# Reading a nanobody's interface with YorD

The starting design is a nanobody that rests its CDR2 and CDR3 against helices and loops of the bacteriophage SP-beta YorD domain-containing protein.

Target: MNKALAIKQLYPNAELGKDYSVRDDGEGQFIDKWSLDDPMPSDEALAAAWQEYLKLNNEKPMSQVDTQLLLIGEQLAQEKIARQQSDRMNAMLGQQIAEMKIEILQLKGGVTDES

Starting nanobody: QWQLVESGGGLVQAGGSLRLSCTASGFTFSDHPMGWYRQTAGNEREWVAFIFPGGITQYADSVKGRFTISRDNAKNTVYLQMNSLKPEDTAVYYCATRDPYSLIGDYYWGQGTPVTVSS

Structure prediction before any mutation:
């Protein structure tokens, strides 16, 4: 089961990485971010959504291509999680740089007022 | 204008049953997730049950196995079948929805229907 795709089945307009996030720390997938006002989906609801997703694709044979797309979806979810962690680190470093720039300006004789 | 009207509340003895209804108007009901919430005096609203447009359901642990949410898209109505009622189920029950295409900010509520479960 791909929980990120199951959530997308329930919430077609939700954006992975922004509105929700799914992580796998080696013991299976879990929702590690839920920003919607709706209750977080239970494992039972996700399993039902996953079966509904598979049913909607039932008119196509389950091919090697379809299997690869499911695996790519899991890999993409993992890559988005890693990118979010990197973006948080970059934002924190950017704030530290901005604070350092303010300190440098104060050492050079202060901030010039503009009006 | 979106409207939600709850009905079916009342007084019932513990162990009894009630069926709540919520009739919706002003939006495409079949596209909307629907939820039931409840509130006791002095407390925040508590989520009870949720049903997605496709019919997938989920429940708060406190009502699982006793309550059933269902929907009838032809009648623009969501139901909450409440069985094996307990005094702690006493609350005002609210039907709620939001725009399925907007993920924040536009949660809509009915006026509520009071349920009292006597011991």
């Amino acid at each position: 089961m791909n929980k990120a795709l199951a959530i997308k089945q329930l919430y077609p307009n939700a954006e992975l990485g922004k509105d929700y996030s799914v992580r796998d720390d080696g013991e299976g997938q879990f929702i590690d971010k839920w920003s919607l006002d709706d209750p977080m989906p239970s494992d039972e609801a996700l399993a039902a959504a996953w079966q509904e997703y598979l049913k909607l694709n039932n008119e196509k044979p389950m091919s090697q291509v379809d299997t690869q797309l499911l695996l790519i979806g899991e890999q993409l979810a993992q890559e988005k999680i890693a990118r979010q962690q990197s973006d948080r680190m970059n934002a924190m470093l950017g704030q530290q740089i901005a604070e350092m720039k303010i300190e440098i300006l104060q050492l050079k004789g202060g901030v010039t007022d503009e009006s | 204008q979106w409207q939600l009207v709850e009905s079916g509340g009342g007084l019932v003895q513990a162990g009894g049953s009630l069926r709540l209804s919520c009739t919706a108007s002003g939006f495409t009901f079949s596209d909307h997730p629907m939820g039931w919430y409840r509130q006791t005096a002095g407390n925040e609203r508590e989520w009870v049950a949720f049903i997605f447009p496709g019919g997938i359901t989920q429940y708060a642990d406190s009502v699982k196995g006793r309550f059933t949410i269902s929907r009838d898209n032809a009648k623009n109505t969501v139901y909450l079948q409440m069985n094996s009622l307990k005094p702690e189920d006493t609350a005002v029950y609210y039907c709620a929805t939001r725009d399925p295409y907007s993920l924040i900010g536009d949660y809509y509520w009915g006026q509520g229907t009071p349920v009292t479960v006597s011991s």

Numbering runs sequentially along each chain, without an antibody scheme. Every structure and binding effect here is computed, not measured, and may be mistaken.

In CDR2, F52 lies against target L10 and Y11, I56 nestles among L10, A45, A48 and A49, and Q58 hydrogen-bonds to the backbone of P39 and S42. Binder W47 and F50 cover target P39. From CDR3, R98 forms a salt bridge with target D38, L103 touches A14, D19 and L36, and Y107 meets D37. Each design is compared with the reference, the best one so far.

## 1. I56T

What does threonine do at CDR2 position 56? Predicted affinity falls. Isoleucine fills a nonpolar patch of target L10, A45, A48 and A49. Smaller, more polar threonine probably covers it poorly, and the nanobody has no reliable placement.

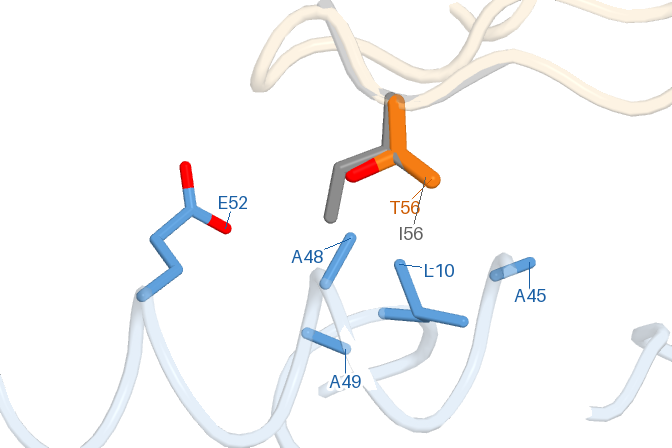
I56T overlaid on the reference pose, with the old side chain gray, the new one orange, and target L10, A45, A48 and A49 blue. These views use one predicted model apiece and draw its polar contacts as dashes; the text follows the consensus of the predictions, so the two can differ.

## 2. I56S

And serine at the same position? This design also ranks lower. Its pose is uncertain, but serine offers even less hydrocarbon to the target's leucine and alanines. I56 stays.

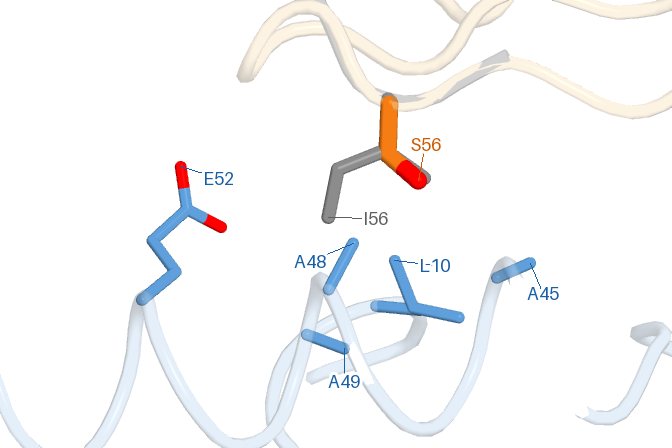
I56S overlaid on the reference pose beside target L10, A45, A48 and A49.

## 3. F52Y

What follows from adding a hydroxyl to this CDR2 ring? Predicted binding is stronger. Y52 keeps phenylalanine's contacts with target L10 and Y11 and adds a hydrogen bond to Y11, a plausible source of the gain. Although binder I56 loses touch with L10, this becomes the reference.

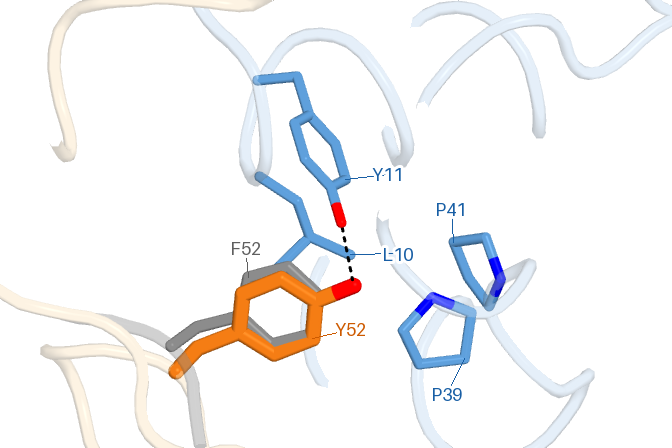
F52Y with target L10, Y11, P39 and P41.

## 4. P53L, Q58D, P100L, L103S

How do these mutations across CDR2 and CDR3 fare together? The design ranks far lower and is dropped. In the reference, Q58 bonds to the target backbone, L103 touches target N13, A14 and L36, and neither proline makes steady contact. No dependable pose emerges, and this comparison cannot single out a cause.

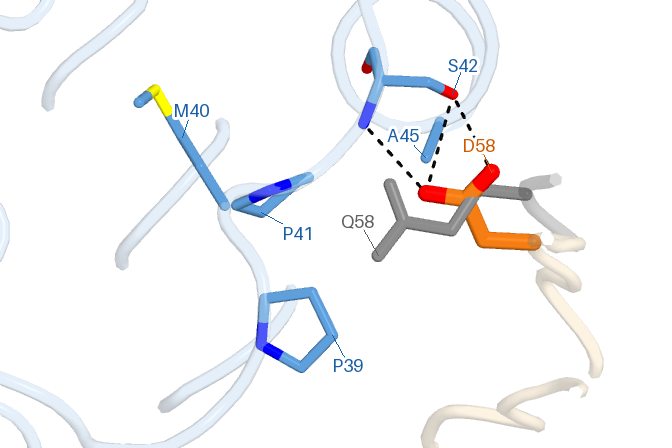
Q58D with target P39, P41, S42 and A45.

## 5. P53L

What about P53L alone? Predicted affinity falls sharply. CDR2's P53 has no lasting target contact and the mutant cannot be placed reliably, so contacts give no explanation. Proline may help shape the loop in this particular background.

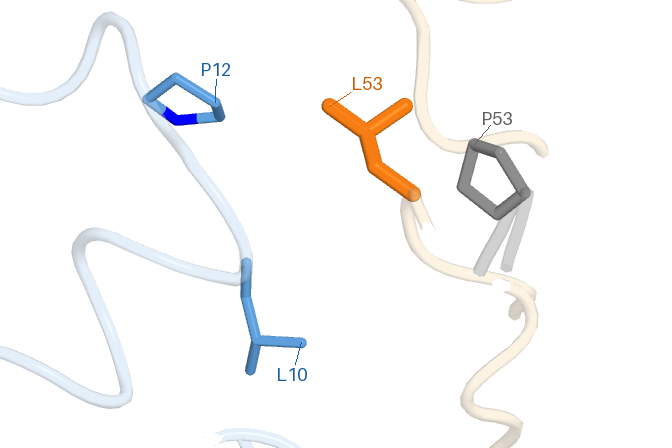
P53L with target L10 and P12.

## 6. Y52L

How does leucine compare with tyrosine at position 52? It is expected to reduce affinity greatly. Y52 lies against target L10 and Y11 and hydrogen-bonds to the latter. Leucine has neither ring nor hydroxyl, which may explain why the pose becomes uncertain.

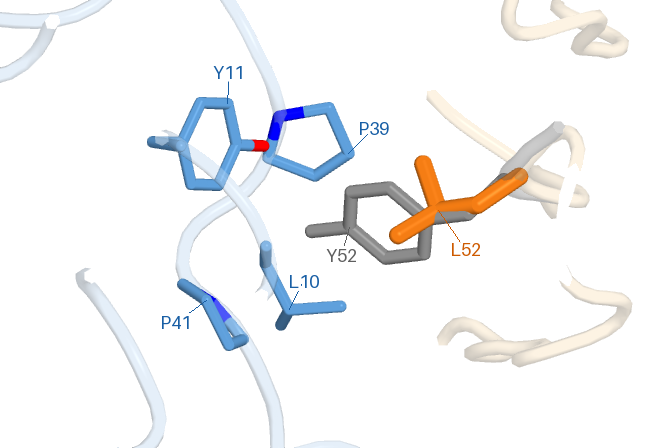
Y52L overlaid on the reference pose near target L10 and Y11.

## 7. P33N, Q58D, L103S, I104P

What happens when these mutations alter all three CDRs? Predicted affinity rises, and all four enter the reference.

In CDR1, N33 hydrogen-bonds to target D38, where proline had no steady contact. D58 gives up glutamine's bond to target P39 but bonds to both the backbone and side chain of S42, good partners for a carboxylate. In CDR3, S103 loses leucine's contacts, while P104 newly meets target L36 and D37. Binder I56 regains target L10, and Y101 reaches N13. The gain belongs to the set as a whole.

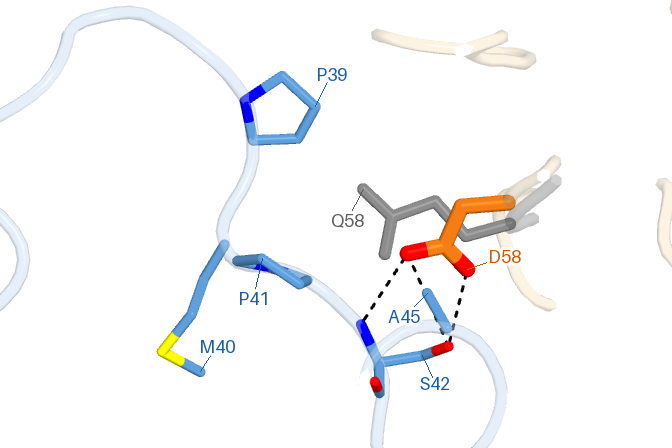
Q58D beside target P39, P41, S42 and A45.

## 8. N33R, Y52L, I56S, D58Q

Where do these CDR1 and CDR2 mutations lead? Predicted binding is much weaker. They replace the residues that hydrogen-bond to target D38, Y11 and S42, plus the isoleucine on the alanine patch, leaving no trustworthy pose. Y52L and I56S each ranked lower alone, so both are suspects.

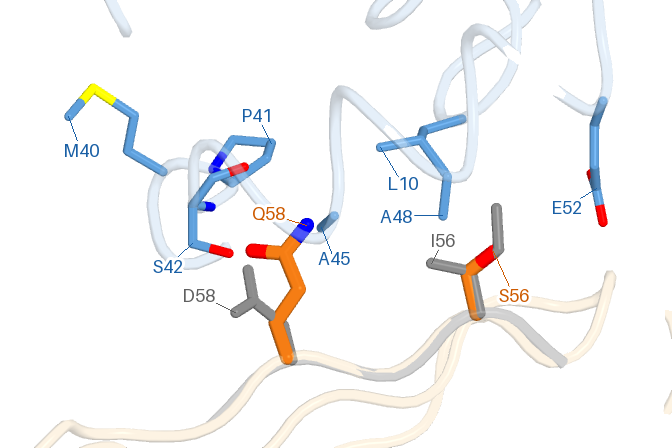
D58Q and I56S overlaid on the reference pose near target L10, S42, A45 and A48.

## 9. N33P

Suppose only position 33 returns to proline: what then? The design ranks far lower. The hydrogen bond to target D38 dwindles to a glancing contact, and binder Y52 loses its bond to Y11. This isolates N33 as valuable here, probably because its amide can donate hydrogen bonds and proline cannot.

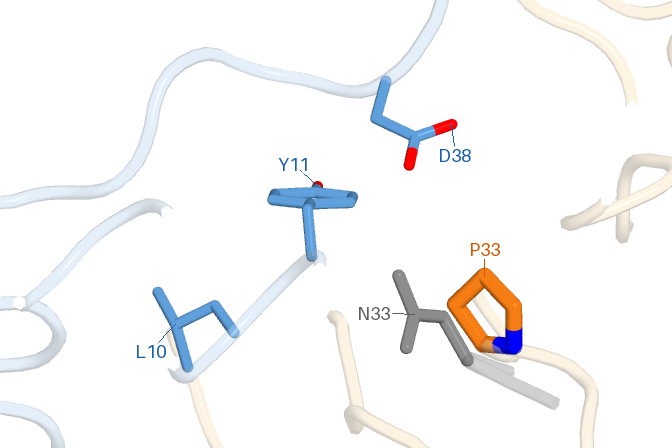
N33P with target L10, Y11 and D38.

## 10. I56S

How does I56S behave in the current reference? Predicted affinity drops steeply. Isoleucine's fit against target L10, A45, A48 and A49 gives way to an unsettled pose, again suggesting that this patch needs nonpolar bulk.

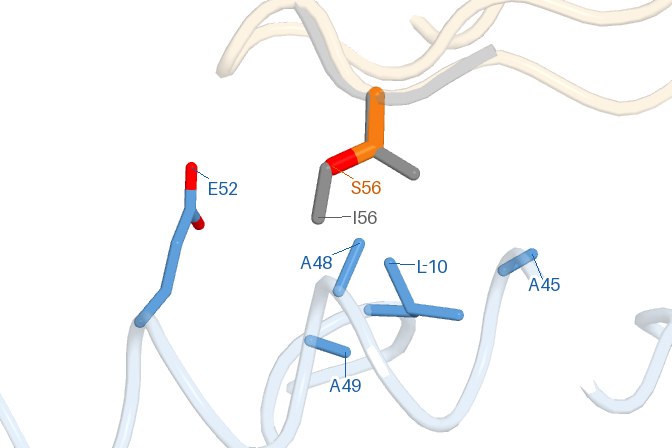
I56S superimposed on the reference pose with target L10, A45, A48 and A49.

## 11. G54H

What if this CDR2 glycine becomes histidine? Predicted binding weakens. Glycine only grazes target E52, and histidine merely brushes Q9, L10 and E52. The polar ring may cost loop freedom without making a snug contact in return.

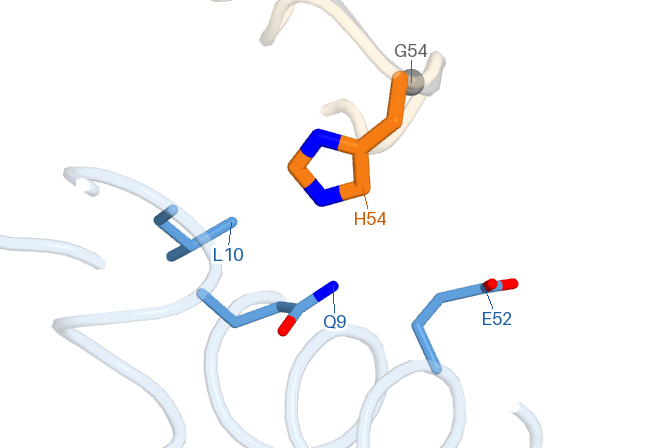
G54H with target Q9, L10 and E52.

## 12. P53L, G54I

What do leucine and isoleucine do side by side in CDR2? The pair is expected to enhance affinity, and it joins the reference. Where proline and glycine hardly engaged the target, L53 now rests on L10 and P12, and I54 on Q9 and L10. Binder N33 switches its hydrogen bond from target D38 to the L10 backbone, R98 gains contact with L36, and Y52 loses its bond to Y11.

Burying more of L10 plausibly drives the gain. P53L alone ranked far lower earlier, so its effect seems to depend on I54 or on the other mutations adopted since.

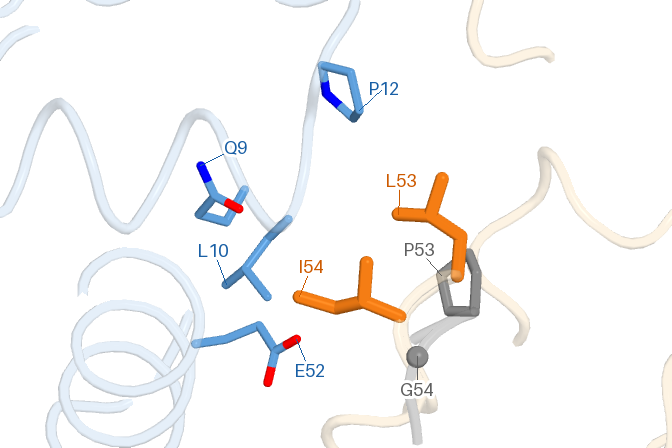
G54I and P53L with target Q9, L10, P12 and E52.

## 13. P100A

What does alanine change at CDR3 position 100? Predicted binding becomes much weaker. Both residues only skim target N13, but elsewhere binder F50 loses its packing against target P39, and R98 against L36 and D38, although I54 gains E52. Proline perhaps holds CDR3 in a shape that positions its neighbours.

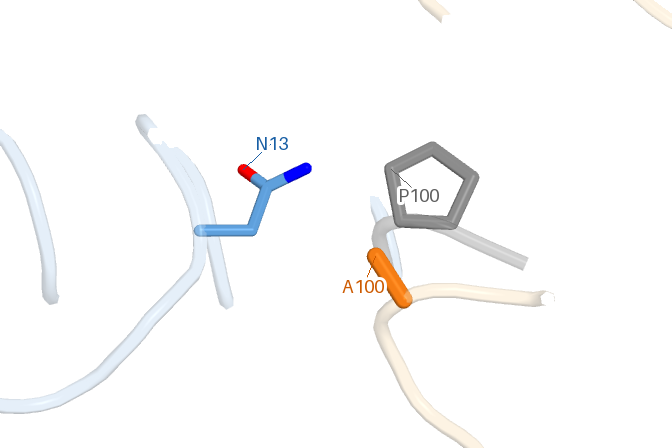
P100A near target N13, with the reference binder overlaid on the new pose.

## 14. N33R, Y52L, L53P, D58Q

How does this combination compare? It ranks far lower. The replaced residues engaged target L10, Y11, P12, S42 and A45, and their successors cannot be located with confidence. The individual effects remain entangled.

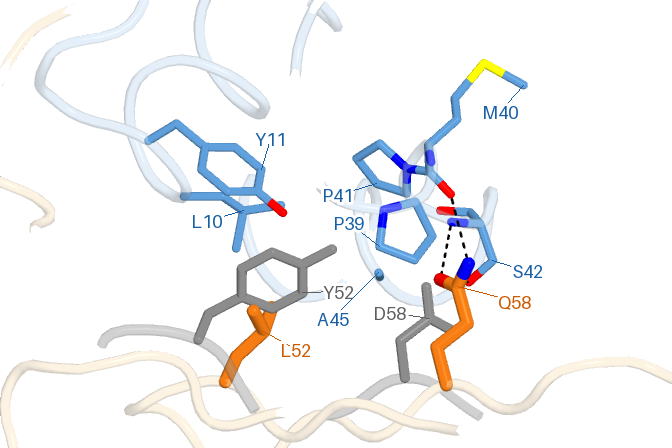
D58Q and Y52L with target L10, Y11, S42 and A45.

## 15. Y52V

What comes of valine at position 52? A large fall in predicted affinity follows. In this reference Y52 touches target L10 and Y11 without a hydrogen bond, so the mutant's uncertain pose suggests that the ring itself matters.

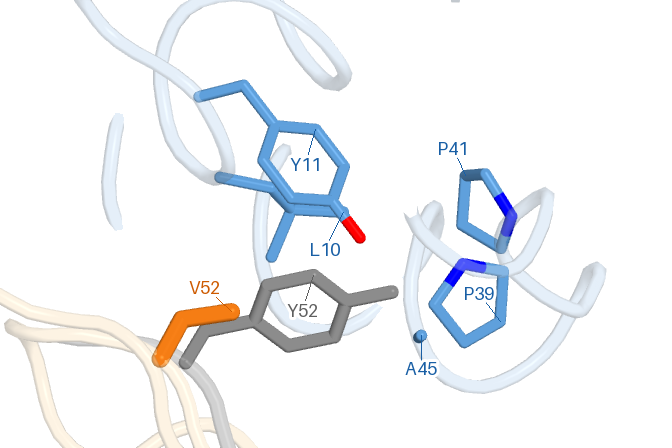
Y52V with target L10, Y11, P39 and P41.

## 16. Y52L

And leucine, one carbon larger? It too is expected to reduce affinity greatly, and it yields no reliable placement. Hydrophobicity alone seems insufficient against target L10 and Y11, which apparently prefer a broad aromatic face.

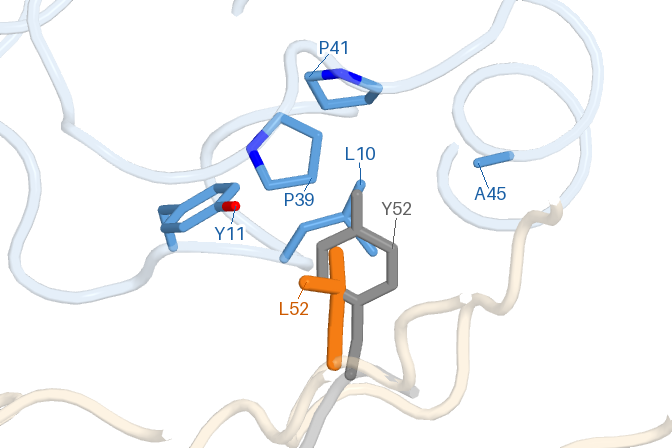
Y52L superimposed on the reference pose with target L10, Y11, P39 and P41.

## 17. D58L

What happens when CDR2's aspartate becomes leucine? Predicted affinity falls. Leucine leans on target P39 and S42, but the A45 contact and the hydrogen bonds to S42 disappear. Those polar groups probably need a polar partner.

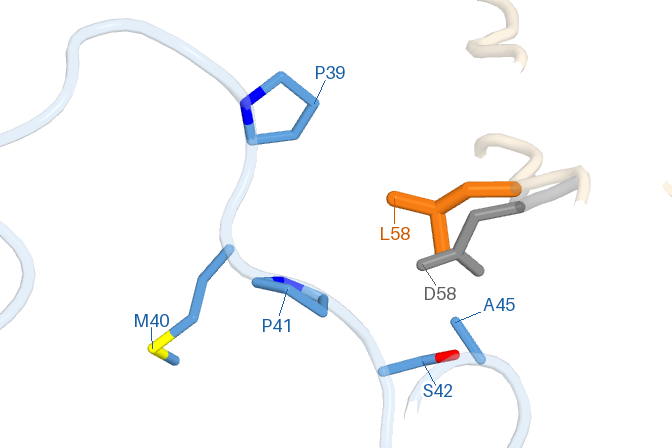
D58L with target P39, S42 and A45.

## 18. I54K, G105K

How do lysines in CDR2 and CDR3 fare? The design ranks far lower. Isoleucine's close contact with target Q9 and L10 becomes a faint touch on target Q9, E52 and L56. K105, like glycine, only grazes target D37. Binder P104 gains target L36, but L53 loses L10 and S103 loses a hydrogen bond it has acquired to D19. Uncovering L10 is a plausible cause, though neither lysine is tested alone.

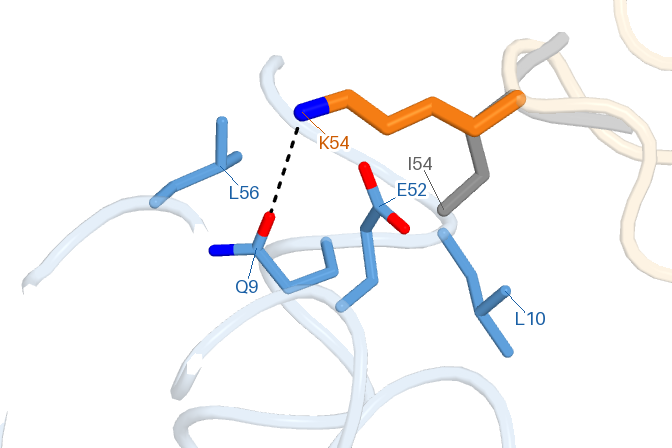
I54K with target Q9, L10, E52 and L56.

## What this target wants

The best design is number 12, which ranks far higher than the start and has a confidently predicted interface. It carries P33N, F52Y, P53L, G54I, Q58D, L103S and I104P.

Final nanobody: QWQLVESGGGLVQAGGSLRLSCTASGFTFSDHNMGWYRQTAGNEREWVAFIYLIGITDYADSVKGRFTISRDNAKNTVYLQMNSLKPEDTAVYYCATRDPYSSPGDYYWGQGTPVTVSS

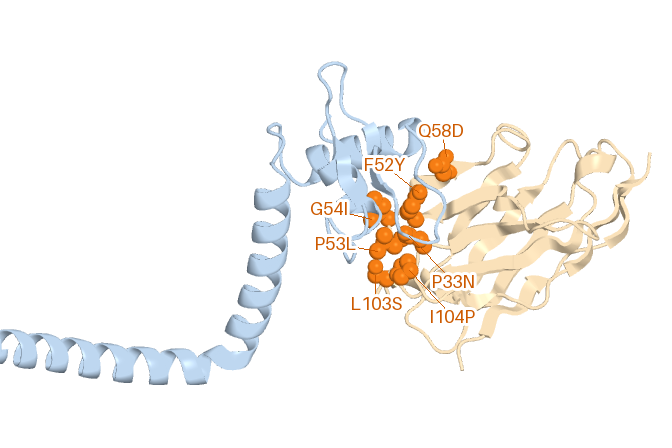
The final complex, with the target pale blue, the binder pale orange, and side chains that differ from the start as orange spheres.

The predictions favor a hydrophobic CDR2 wrapped around target L10: an aromatic ring at 52, preferably tyrosine, leucine and isoleucine together at 53 and 54, and isoleucine at 56 against target A45, A48 and A49.

Around that core they favor hydrogen-bonding side chains, with N33 reaching the target's L10 backbone and D58 holding S42. Binder W47 and F50 cover target P39, while R98 and Y107 engage D38, though these four are never varied. In CDR3, S103 bonds to target D19 and P104 to the D37 backbone, and P100 appears to matter despite scant contact.

The predictions argue against aliphatic residues at 52, small polar ones at 56, proline at 33, histidine at 54, leucine at 58, alanine at 100, and paired lysines at 54 and 105.